# Side-chain changes at an antibody interface with a DUF4142 protein

Target, a DUF4142 domain-containing protein from a Bacteroidota bacterium (possibly a single domain of it): MIRAAKNSLVILFFAGSFFQSCKQNDVYAANVKALDSLSGAVNSLIKEDAKTDTVILAKAISRFNQYKQFVQQNVKDTLTKTEADFLQQFYASGNSLQNFELNRKSVKARINLINSQIDKLKQDAKNNSISEEKLIEFTNTEKKEATNLIDAGHKQQQLFYTDLQEFKTALKAVEELIKARNNGQLPTVIKDTLSL

Starting antibody Fv: VH: EVQLVESGGGLVQPGGSLRLSCAASGFSLSIYRIHWVRQAPGKGLEWVAYIGRFLGNIYYADSVKGRFTISADTSKNTAYLQMNSLRAEDTAVYYCARGLGLGGEARFAMGYWGQGTLVTVSS VL: DIQMTQSPSSLSASVGDRVTITCRASQSIGTILAWYQQKPGKAPKLLIYSDSKLQSGVPSRFSGSRSGTDFTLTISSLQPEDFATYYCQQYNGNNTFTFGQGTKVEIK

Co-folded model of the target and the binder:
């Protein structure tokens, strides 16, 4: 009887059915595992964003807008070269901090969207609601999107520390420029001792 | 018009010194990164050093660290590269270059270049 | 330290050809990349910054892209004035800059 290749026949019959089931499960399991890894990598940006001192950032942006408005409205005289250089740095670094805040919020929204899409795709895979071909296609799409987001997030963090340092240097000089033209006073009455 | 003009290149013996100048016009030198980049004959580009905005942080390539000094004189709108303990492998055309922009990722590209000045280190 | 591997080191092409030059970073995450063109006896000229942003005055046939660790410069239809050497340059938050070794584009 062909059961004389008995372990092979039992293995071939169960291995035939088991082999097809393992092969399909292997593709689905591999893609679910890849999606889990992507979610973990995308979520690492949440930890990096949590390191951002949002209090300092908000105060810097508020100070930038207040002093920018004051200078634009009230400083009409000829600036020294040093004053003009620091004012230009003040505008450039302040605008960069505003852009950082907008981009930081955008990255955070994209993290939530990508995680939602990953969760949906994993559910479809586990429920057998998606073909093997479509699962591979959509997993690759999410991988591309997640990789781009992770890179953008890391670039934003690298830029933030440069922007903040440049802003702090310029802010001190712009405050002296304002005081020299405003009876020793800054535009707001709030005596903010926060060292930016 | 943004312009950078290098000068001070020439022939020098090994162990000697030379000071390169980068005269800037059309912009305030102090508000941009200023780089030195060199190119040995028949070779590729090698970044040498930069001085940060407002005479800020200074960084050097490992190959020149301790021997070269970058500086600037804002009153003359000019950057300098003081090269000491020169070696044959320092033979190159030396370019100065300015960062492309004041913010964002543009700060990390070299948008404007001088014509270069040749330094030859030979016995 | 970030290593940049540029390929090919040289290529021969005809006017009208699509040309692709690749730089591979040893670490791609957080890398900010620029592309330069250099003609013999001339200073380099910036073409592309921030991976894919076209510098002012540069023809639209030049484009930059990124896929994983690979950064690509593409010339969609090569022109006679495009025969030059091309360099990539990286920055990745370490306060130093690295150029690729260059790709010479020659007339066939």
């Amino acid at each position: 009887m062909i059961r004389a290749a008995k372990n092979s026949l039992v293995i071939l019959f169960f291995a035939g059915s088991f082999f097809q089931s393992c092969k399909q499960n292997d593709v689905y399991a591999a893609n679910v595992k890849a999606l889990d890894s992507l979610s973990g990598a995308v979520n690492s940006l949440i930890k990096e964003d949590a390191k951002t001192d949002t209090v300092i950032l908000a105060k810097a942006i508020s100070r930038f807008n207040q002093y920018k408005q004051f200078v634009q409205q009230n400083v009409k005289d000829t600036l020294t070269k040093t004053e003009a250089d620091f004012l230009q740095q003040f505008y450039a670094s302040g605008n960069s901090l505003q852009n950082f805040e907008l981009n930081r919020k955008s990255v955070k929204a994209r993290i939530n969207l990508i995680n939602s899409q990953i969760d949906k795709l994993k559910q479809d895979a586990k429920n057998n609601s998606i073909s093997e071909e479509k699962l591979i296609e959509f997993t690759n799409t999410e991988k591309k999107e997640a990789t781009n987001l992770i890179d953008a997030g890391h670039k934003q963090q690298q830029l933030f520390y440069t922007d903040l340092q440049e802003f702090k240097t310029a802010l001190k000089a712009v405050e002296e420029l304002i005081k020299a033209r405003n009876n020793g006073q800054l535009p707001t009455v709030i005596k903010d001792t926060l060292s930016l | 018009e943004v312009q950078l003009v290098e000068s001070g290149g020439g022939l020098v013996q090994p162990g000697g010194s030379l000071r390169l100048s980068c005269a800037a016009s059309g912009f305030s030198l102090s508000i941009y990164r200023i780089h030195w980049v060199r190119q040995a004959p028949g070779k590729g580009l090698e970044w040498v050093a930069y001085i940060g905005r407002f005479l800020g942080n200074i960084y050097y390539a490992d190959s020149v660290k301790g021997r070269f000094t970058i500086s600037a004189d804002t009153s003359k709108n000019t950057a300098y590269l003081q090269m000491n303990s020169l070696r044959a492998e320092d033979t190159a055309v030396y370019y100065c270059a300015r960062g492309l922009g004041l913010g964002g990722e543009a700060r990390f590209a070299m948008g404007y270049w001088g014509q270069g000045t040749l330094v030859t280190v030979s016995s | 330290d970030i290593q940049m591997t540029q390929s090919p080191s040289s290529l021969s092409a005809s006017v009208g050809d699509r040309v692709t030059i690749t730089c591979r970073a040893s670490q791609s995450i957080g890398t900010i990349l620029a592309w330069y063109q250099q003609k013999p006896g001339k200073a380099p000229k910036l073409l592309i910054y921030s991976d894919s942003k076209l510098q002012s005055g540069v023809p639209s046939r030049f484009s930059g892209s990124r896929s994983g660790t690979d950064f690509t410069l593409t010339i969609s239809s090569l022109q006679p004035e495009d025969f030059a050497t091309y360099y990539c340059q990286q920055y990745n938050g370490n306060n130093t800059f690295t150029f690729g070794q260059g790709t010479k584009v020659e007339i066939k």

The site is helical and spans two stretches of the target, K81 to S96 and D151 to T169. It mixes acidic residues (D85, D151, D163, E166) with glutamines, the basic K155 and nonpolar surface at F86, A92 and L159. Initially, the heavy chain covers the first stretch and reaches L159, D163 and E166, while the light chain meets D151 to Q158.

Antibody residues are labelled heavy or light and numbered sequentially along each chain; unlabelled residues belong to the target. Nothing here is measured: all structures and effects on binding are computed. Each round changes the best design so far, the incumbent, and is compared with it.

## CDR-H1, CDR-L1 and CDR-H3 near charged residues

Round 1 introduces heavy S28D + light G30E, and the modelled interaction gets weaker. In the starting design, heavy S28 hydrogen-bonds to D85 and the backbone of light G30 to D151. The variant cannot be placed reliably on the target, so its contacts are unknown. Each change puts a carboxylate near an aspartate, making repulsion a plausible cause, though neither is tested alone. The starting design remains the incumbent.

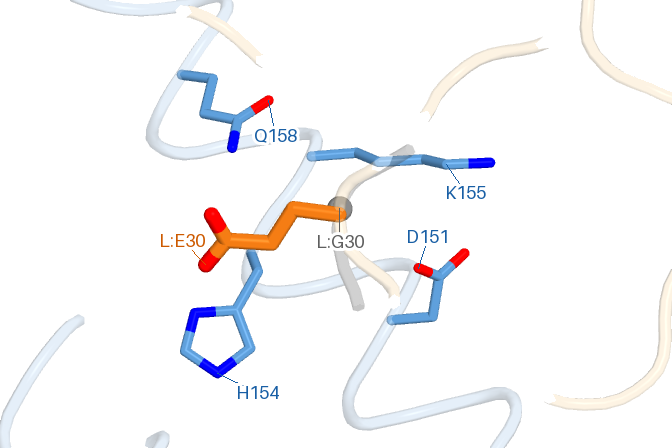
Light G30E, overlaid on the earlier design's pose near D151, H154, K155 and Q158, with the old side chain gray, the new one orange and target residues blue. Here and below, any dashes link polar atoms that lie close in one sampled model; the description keeps to bonds found in a majority of the models.

In round 2, heavy E105D weakens the modelled interaction and is dropped. The CDR-H3 glutamate only grazes K155 and L159, and the aspartate variant has no dependable binding geometry. The charge is unchanged, so shorter reach or altered loop shape may matter, but the contacts do not settle this.

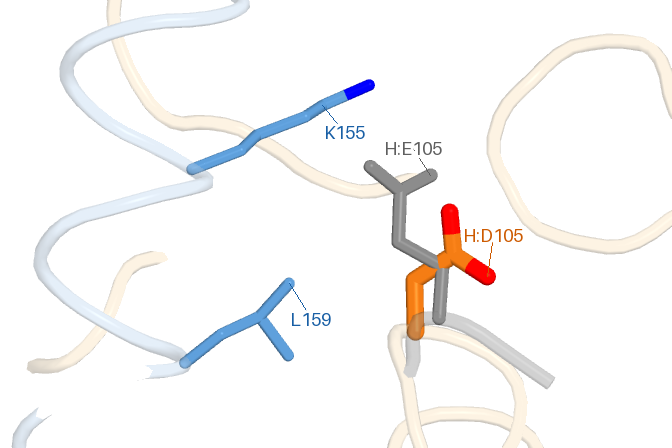
Heavy E105D, shown with K155 and L159.

## CDR-H2 and the surface around F86 and E166

With heavy L55N in round 3, the modelled interaction gets stronger. Neither leucine nor asparagine touches the target consistently at this CDR-H2 position. Elsewhere, heavy E105 now rests against L159 and light I29 against I150. A polar residue may suit the loop better and shift the pose, although no direct contact explains the gain. This variant becomes the incumbent.

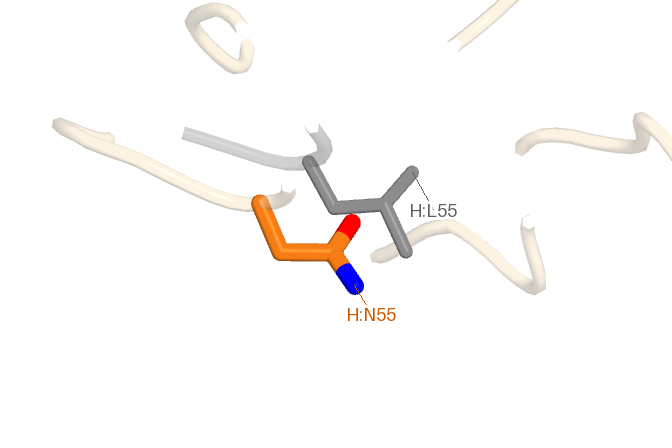
Heavy L55N, with no target residue near enough to be drawn.

Round 4 combines heavy R53L + heavy F54M and strengthens the modelled interaction. Heavy R53 lies against Q89 and E166 and forms a salt bridge with the latter, whereas leucine makes no lasting contact. At heavy 54, phenylalanine covers D85, F86 and Q89; the flexible methionine keeps F86 and Q89 and reaches T169 and A170 instead of D85.

Heavy N55 also gains a hydrogen bond to T169, and heavy L102 meets Q89 through both packing and a backbone hydrogen bond. Light T31 loses its backbone bond to K155. The closer fit around Q89 and T169 may outweigh the lost salt bridge. Both changes are carried forward.

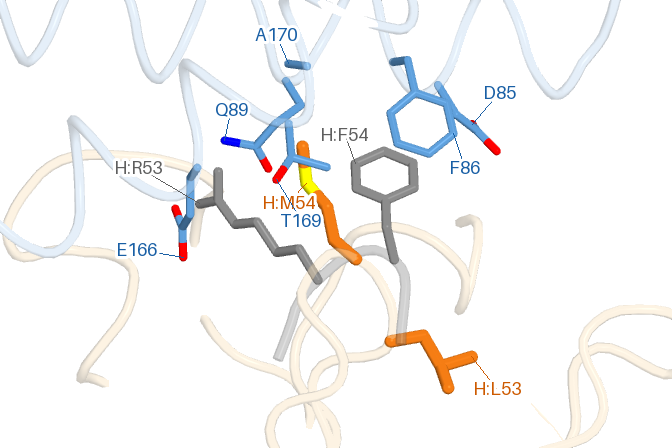
Heavy R53L + heavy F54M, shown with D85, F86, Q89, E166, T169 and A170.

The pair in round 5, heavy M54Q + light G30H, leaves the modelled interaction much weaker. Glutamine hydrogen-bonds to E166 but gives up methionine's packing against F86, Q89, T169 and A170. The histidine contacts H154 and Q158 and hydrogen-bonds to Q158, which light G30 already does through its backbone in the incumbent. The heavy N55 bond to T169 and the heavy L102 contacts with Q89 disappear. Lost nonpolar packing is a likely contributor, but the histidine may share responsibility. Neither change is kept.

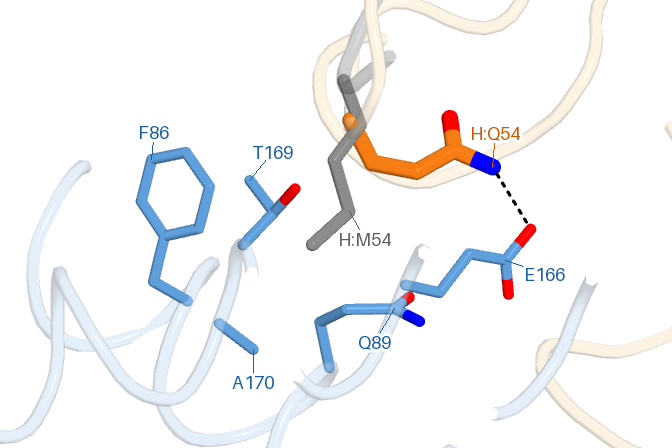
Heavy M54Q, shown with F86, Q89, E166, T169 and A170.

Round 6 restores phenylalanine through heavy M54F, and the modelled interaction is essentially unchanged. The ring sits against Q89 and E166 rather than across methionine's broader patch, and the hydrogen bonds from heavy N55 to T169 and heavy L102 to Q89 are lost. Either large nonpolar residue appears acceptable, which points to heavy R53L as the main source of the gain in round 4. The incumbent retains methionine.

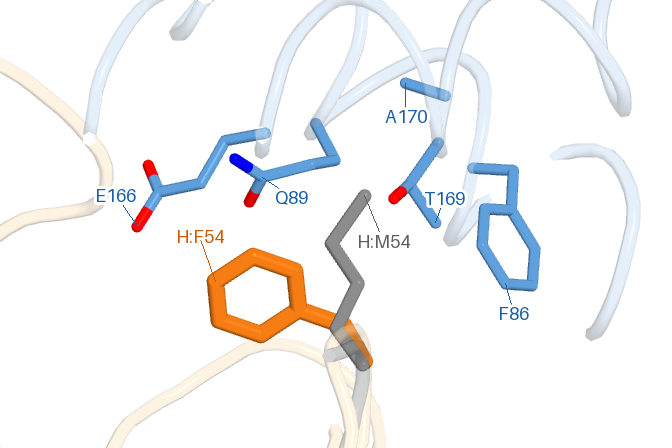
Heavy M54F beside F86, Q89, E166, T169 and A170.

## The heavy and light loops along both helical stretches

The changes in round 7 are heavy L102Q + light Y91L, and the modelled interaction becomes far weaker. In CDR-H3, heavy L102 lies against Q88 and Q89, with a backbone bond to Q89; glutamine retains only the Q88 packing. In CDR-L3, light Y91 brushes Q158, while leucine has no persistent contact.

Heavy S30 gains a hydrogen bond to D85, but heavy M54 and heavy N55 both lose T169. A polar amide may fit the aliphatic parts of the target glutamines less well than leucine, and removing the tyrosine could also disturb loop support. The two effects cannot be separated, and both changes are discarded.

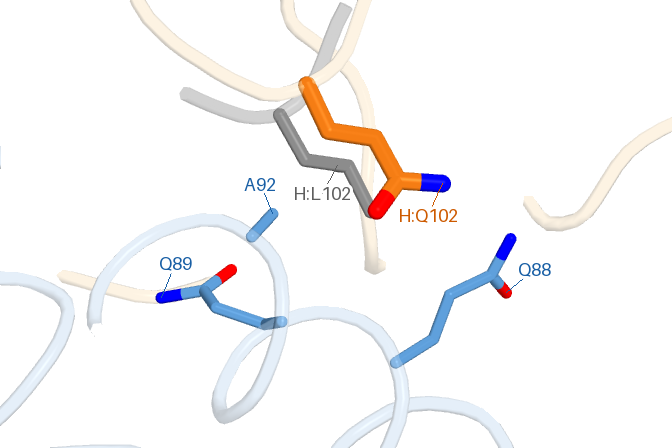
Heavy L102Q, shown with Q88, Q89 and A92.

Round 8, heavy S28P + heavy M54A, yields a weaker modelled interaction. Proline touches D85 but has no hydroxyl to preserve the serine's hydrogen bond. Alanine only skims Q89 and T169, leaving most of methionine's patch uncovered. The bonds from heavy N55 to T169 and heavy L102 to Q89 also vanish. Either the missing hydroxyl or the reduced bulk could account for the result, and the incumbent stands.

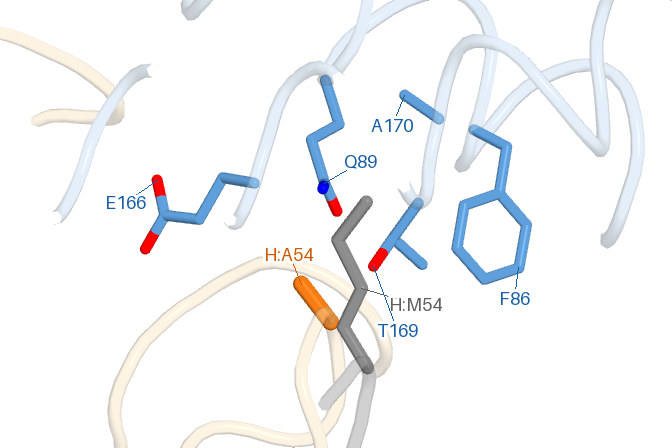
Heavy M54A, shown with F86, Q89, E166, T169 and A170.

Under heavy R107Y + light I29Y in round 9, the modelled interaction weakens sharply. In the incumbent, heavy R107 rests on T162 and forms salt bridges with D163 and E166, while light I29 fits against I150 and H154. No trustworthy pose emerges for the variant. Tyrosine cannot replace arginine's charge at this acidic patch, and a larger ring may crowd CDR-L1, but both explanations are inferences. The pair is rejected.

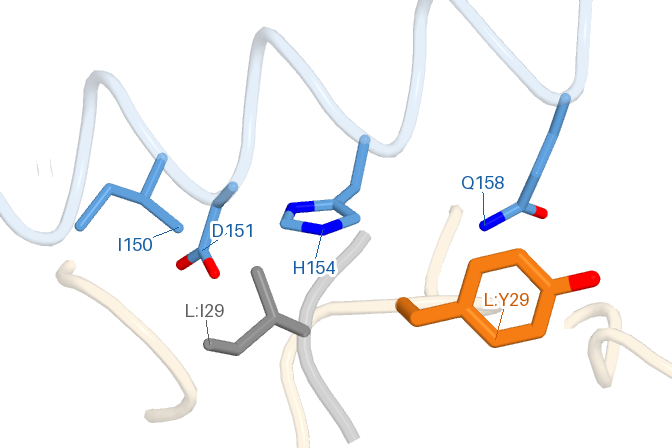
Light I29Y, overlaid on the earlier design's pose near I150, D151, H154 and Q158.

Round 10 brings heavy S30R + heavy F108A, and the modelled interaction grows stronger. Heavy S30, in CDR-H1, scarcely reaches D85. Arginine forms a salt bridge with it and lays its long side chain against T82 and F86. In CDR-H3, alanine gives up the phenylalanine's contact with L159, as does the unchanged heavy E105.

Light I32 now covers L159, heavy R107 hydrogen-bonds to the L159 backbone, and the heavy G104 backbone bonds to D163. The new charge pairing and a closer approach of CDR-H3 may both help, but neither change is isolated. Both enter the incumbent.

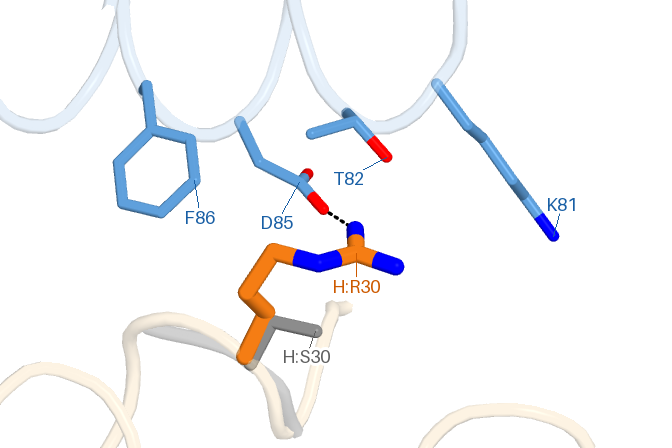
Heavy S30R, shown with K81, T82, D85 and F86.

## Aromatic positions in and around CDR-H2

Heavy M54F returns in round 11 on this incumbent, with no appreciable change in the modelled interaction. Methionine here contacts F86, Q89, E166 and T169. Phenylalanine keeps these and adds A170, while heavy N55 gains packing against E166. The extra contact brings no evident benefit, consistent with methionine already filling the site adequately, so methionine stays.

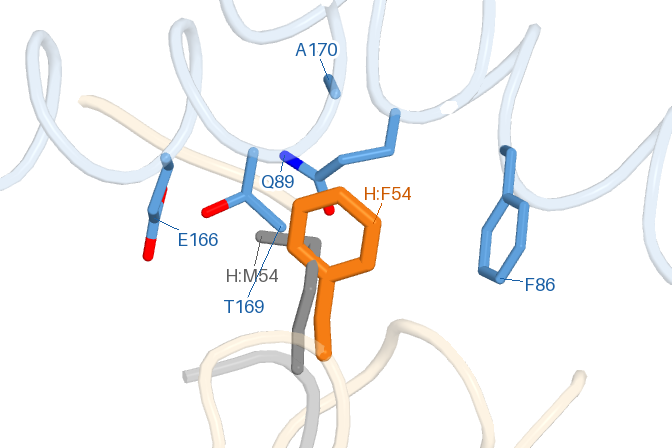
Heavy M54F among F86, Q89, E166, T169 and A170.

In round 12, heavy M54F + light F97I makes the modelled interaction weaker. Heavy F54 and heavy N55 make the same contacts as in round 11, but heavy R107 loses its bond to the L159 backbone. Neither residue at light 97, in CDR-L3, engages the target steadily. Because heavy M54F alone is neutral, light F97I is the likely cause, perhaps through poorer support of the loops where the chains meet. The incumbent is retained.

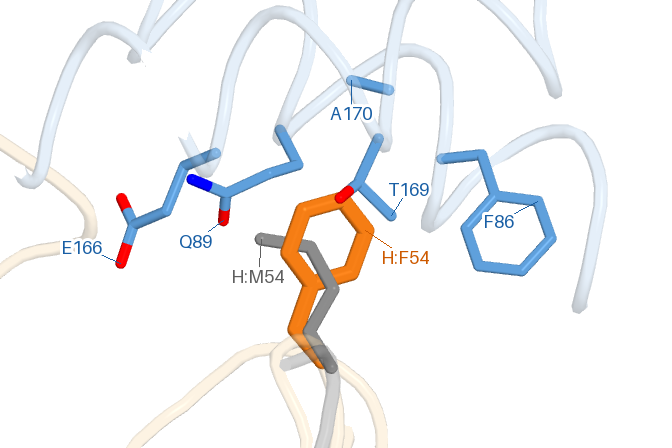
Heavy M54F, drawn with F86, Q89, E166, T169 and A170.

For round 13, heavy R33Y + heavy G52F, the modelled interaction stays about level. Heavy R33 makes only glancing contact with T162 and E166, whereas tyrosine hydrogen-bonds to E166. Phenylalanine packs against E166, where heavy G52 has no regular contact, and light S50 gains a backbone bond to K155. However, hydrogen bonds are lost from heavy Y32 to Q88, heavy N55 to T169 and heavy L102 to Q89. Gains and losses appear to offset each other, and neither change is adopted.

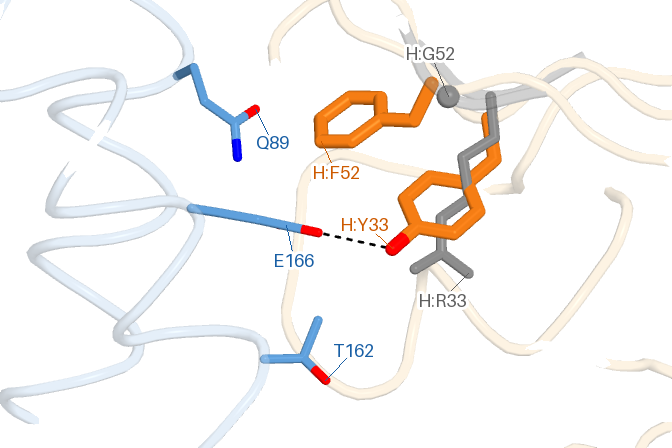
Heavy R33Y + heavy G52F, shown with Q89, T162 and E166.

Round 14 pairs heavy G52F + heavy M54F, leaving the modelled interaction much as it is. Heavy F52 again adds packing at E166, heavy F54 extends methionine's patch to A170, and light S50 gains its backbone bond to K155. Heavy Y32, heavy N55 and heavy R107 lose their hydrogen bonds to Q88, T169 and the L159 backbone, respectively. The added bulk seems to redistribute contacts without improving the fit, so the incumbent is unchanged.

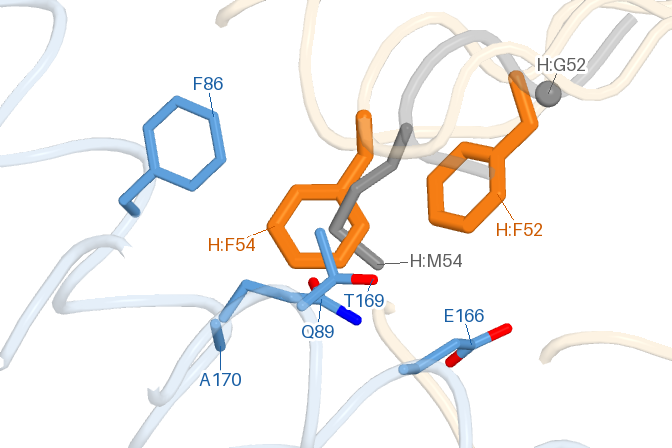
Heavy G52F + heavy M54F, shown with F86, Q89, E166, T169 and A170.

## The resulting interface

The best design is that of round 10, carrying heavy S30R + R53L + F54M + L55N + F108A and the original light chain. Its modelled interaction is much stronger than that of the starting design, and its interface is predicted with confidence.

Final sequence: VH: EVQLVESGGGLVQPGGSLRLSCAASGFSLRIYRIHWVRQAPGKGLEWVAYIGLMNGNIYYADSVKGRFTISADTSKNTAYLQMNSLRAEDTAVYYCARGLGLGGEARAAMGYWGQGTLVTVSS VL: DIQMTQSPSSLSASVGDRVTITCRASQSIGTILAWYQQKPGKAPKLLIYSDSKLQSGVPSRFSGSRSGTDFTLTISSLQPEDFATYYCQQYNGNNTFTFGQGTKVEIK

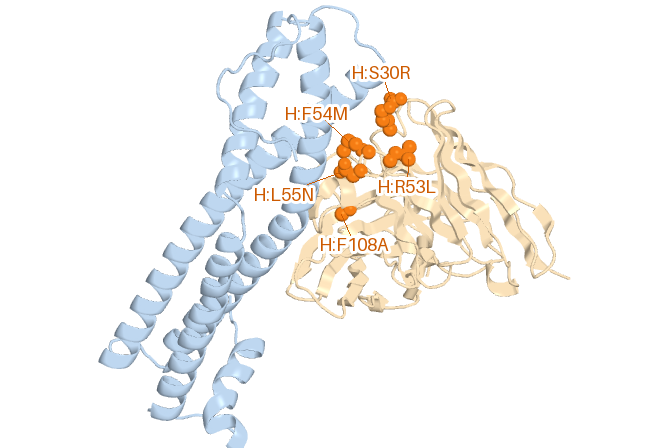
The whole final complex, with the target pale blue, the binder pale orange and side chains that differ from the start as orange spheres.

The predictions favor positive charge opposite the target's acidic residues: heavy R30 at D85, heavy R107 at D163 and E166, and the framework residue light R66 at D151. Conversely, light D51 pairs with K155. Not every salt bridge is needed, since leucine is preferred to arginine at heavy 53.

Nonpolar contact is best supplied by methionine or phenylalanine at heavy 54, over F86 and Q89, and leucine at heavy 102, along Q88, Q89 and A92. Light I29 and light I32 cover H154 and L159. Hydrogen bonds from heavy S28, heavy Y32 and heavy N55 engage D85, Q88 and T169, and alanine at heavy 108 is favored alongside heavy R30.

The predictions argue against shortening heavy E105 or replacing light F97 with isoleucine, although neither makes extensive target contact. Evidence from paired changes also discourages acidic side chains near D85 and D151, small or polar residues at heavy 54, glutamine at heavy 102 and loss of the charge at heavy 107. Further aromatic bulk near E166 is tolerated but offers no predicted advantage.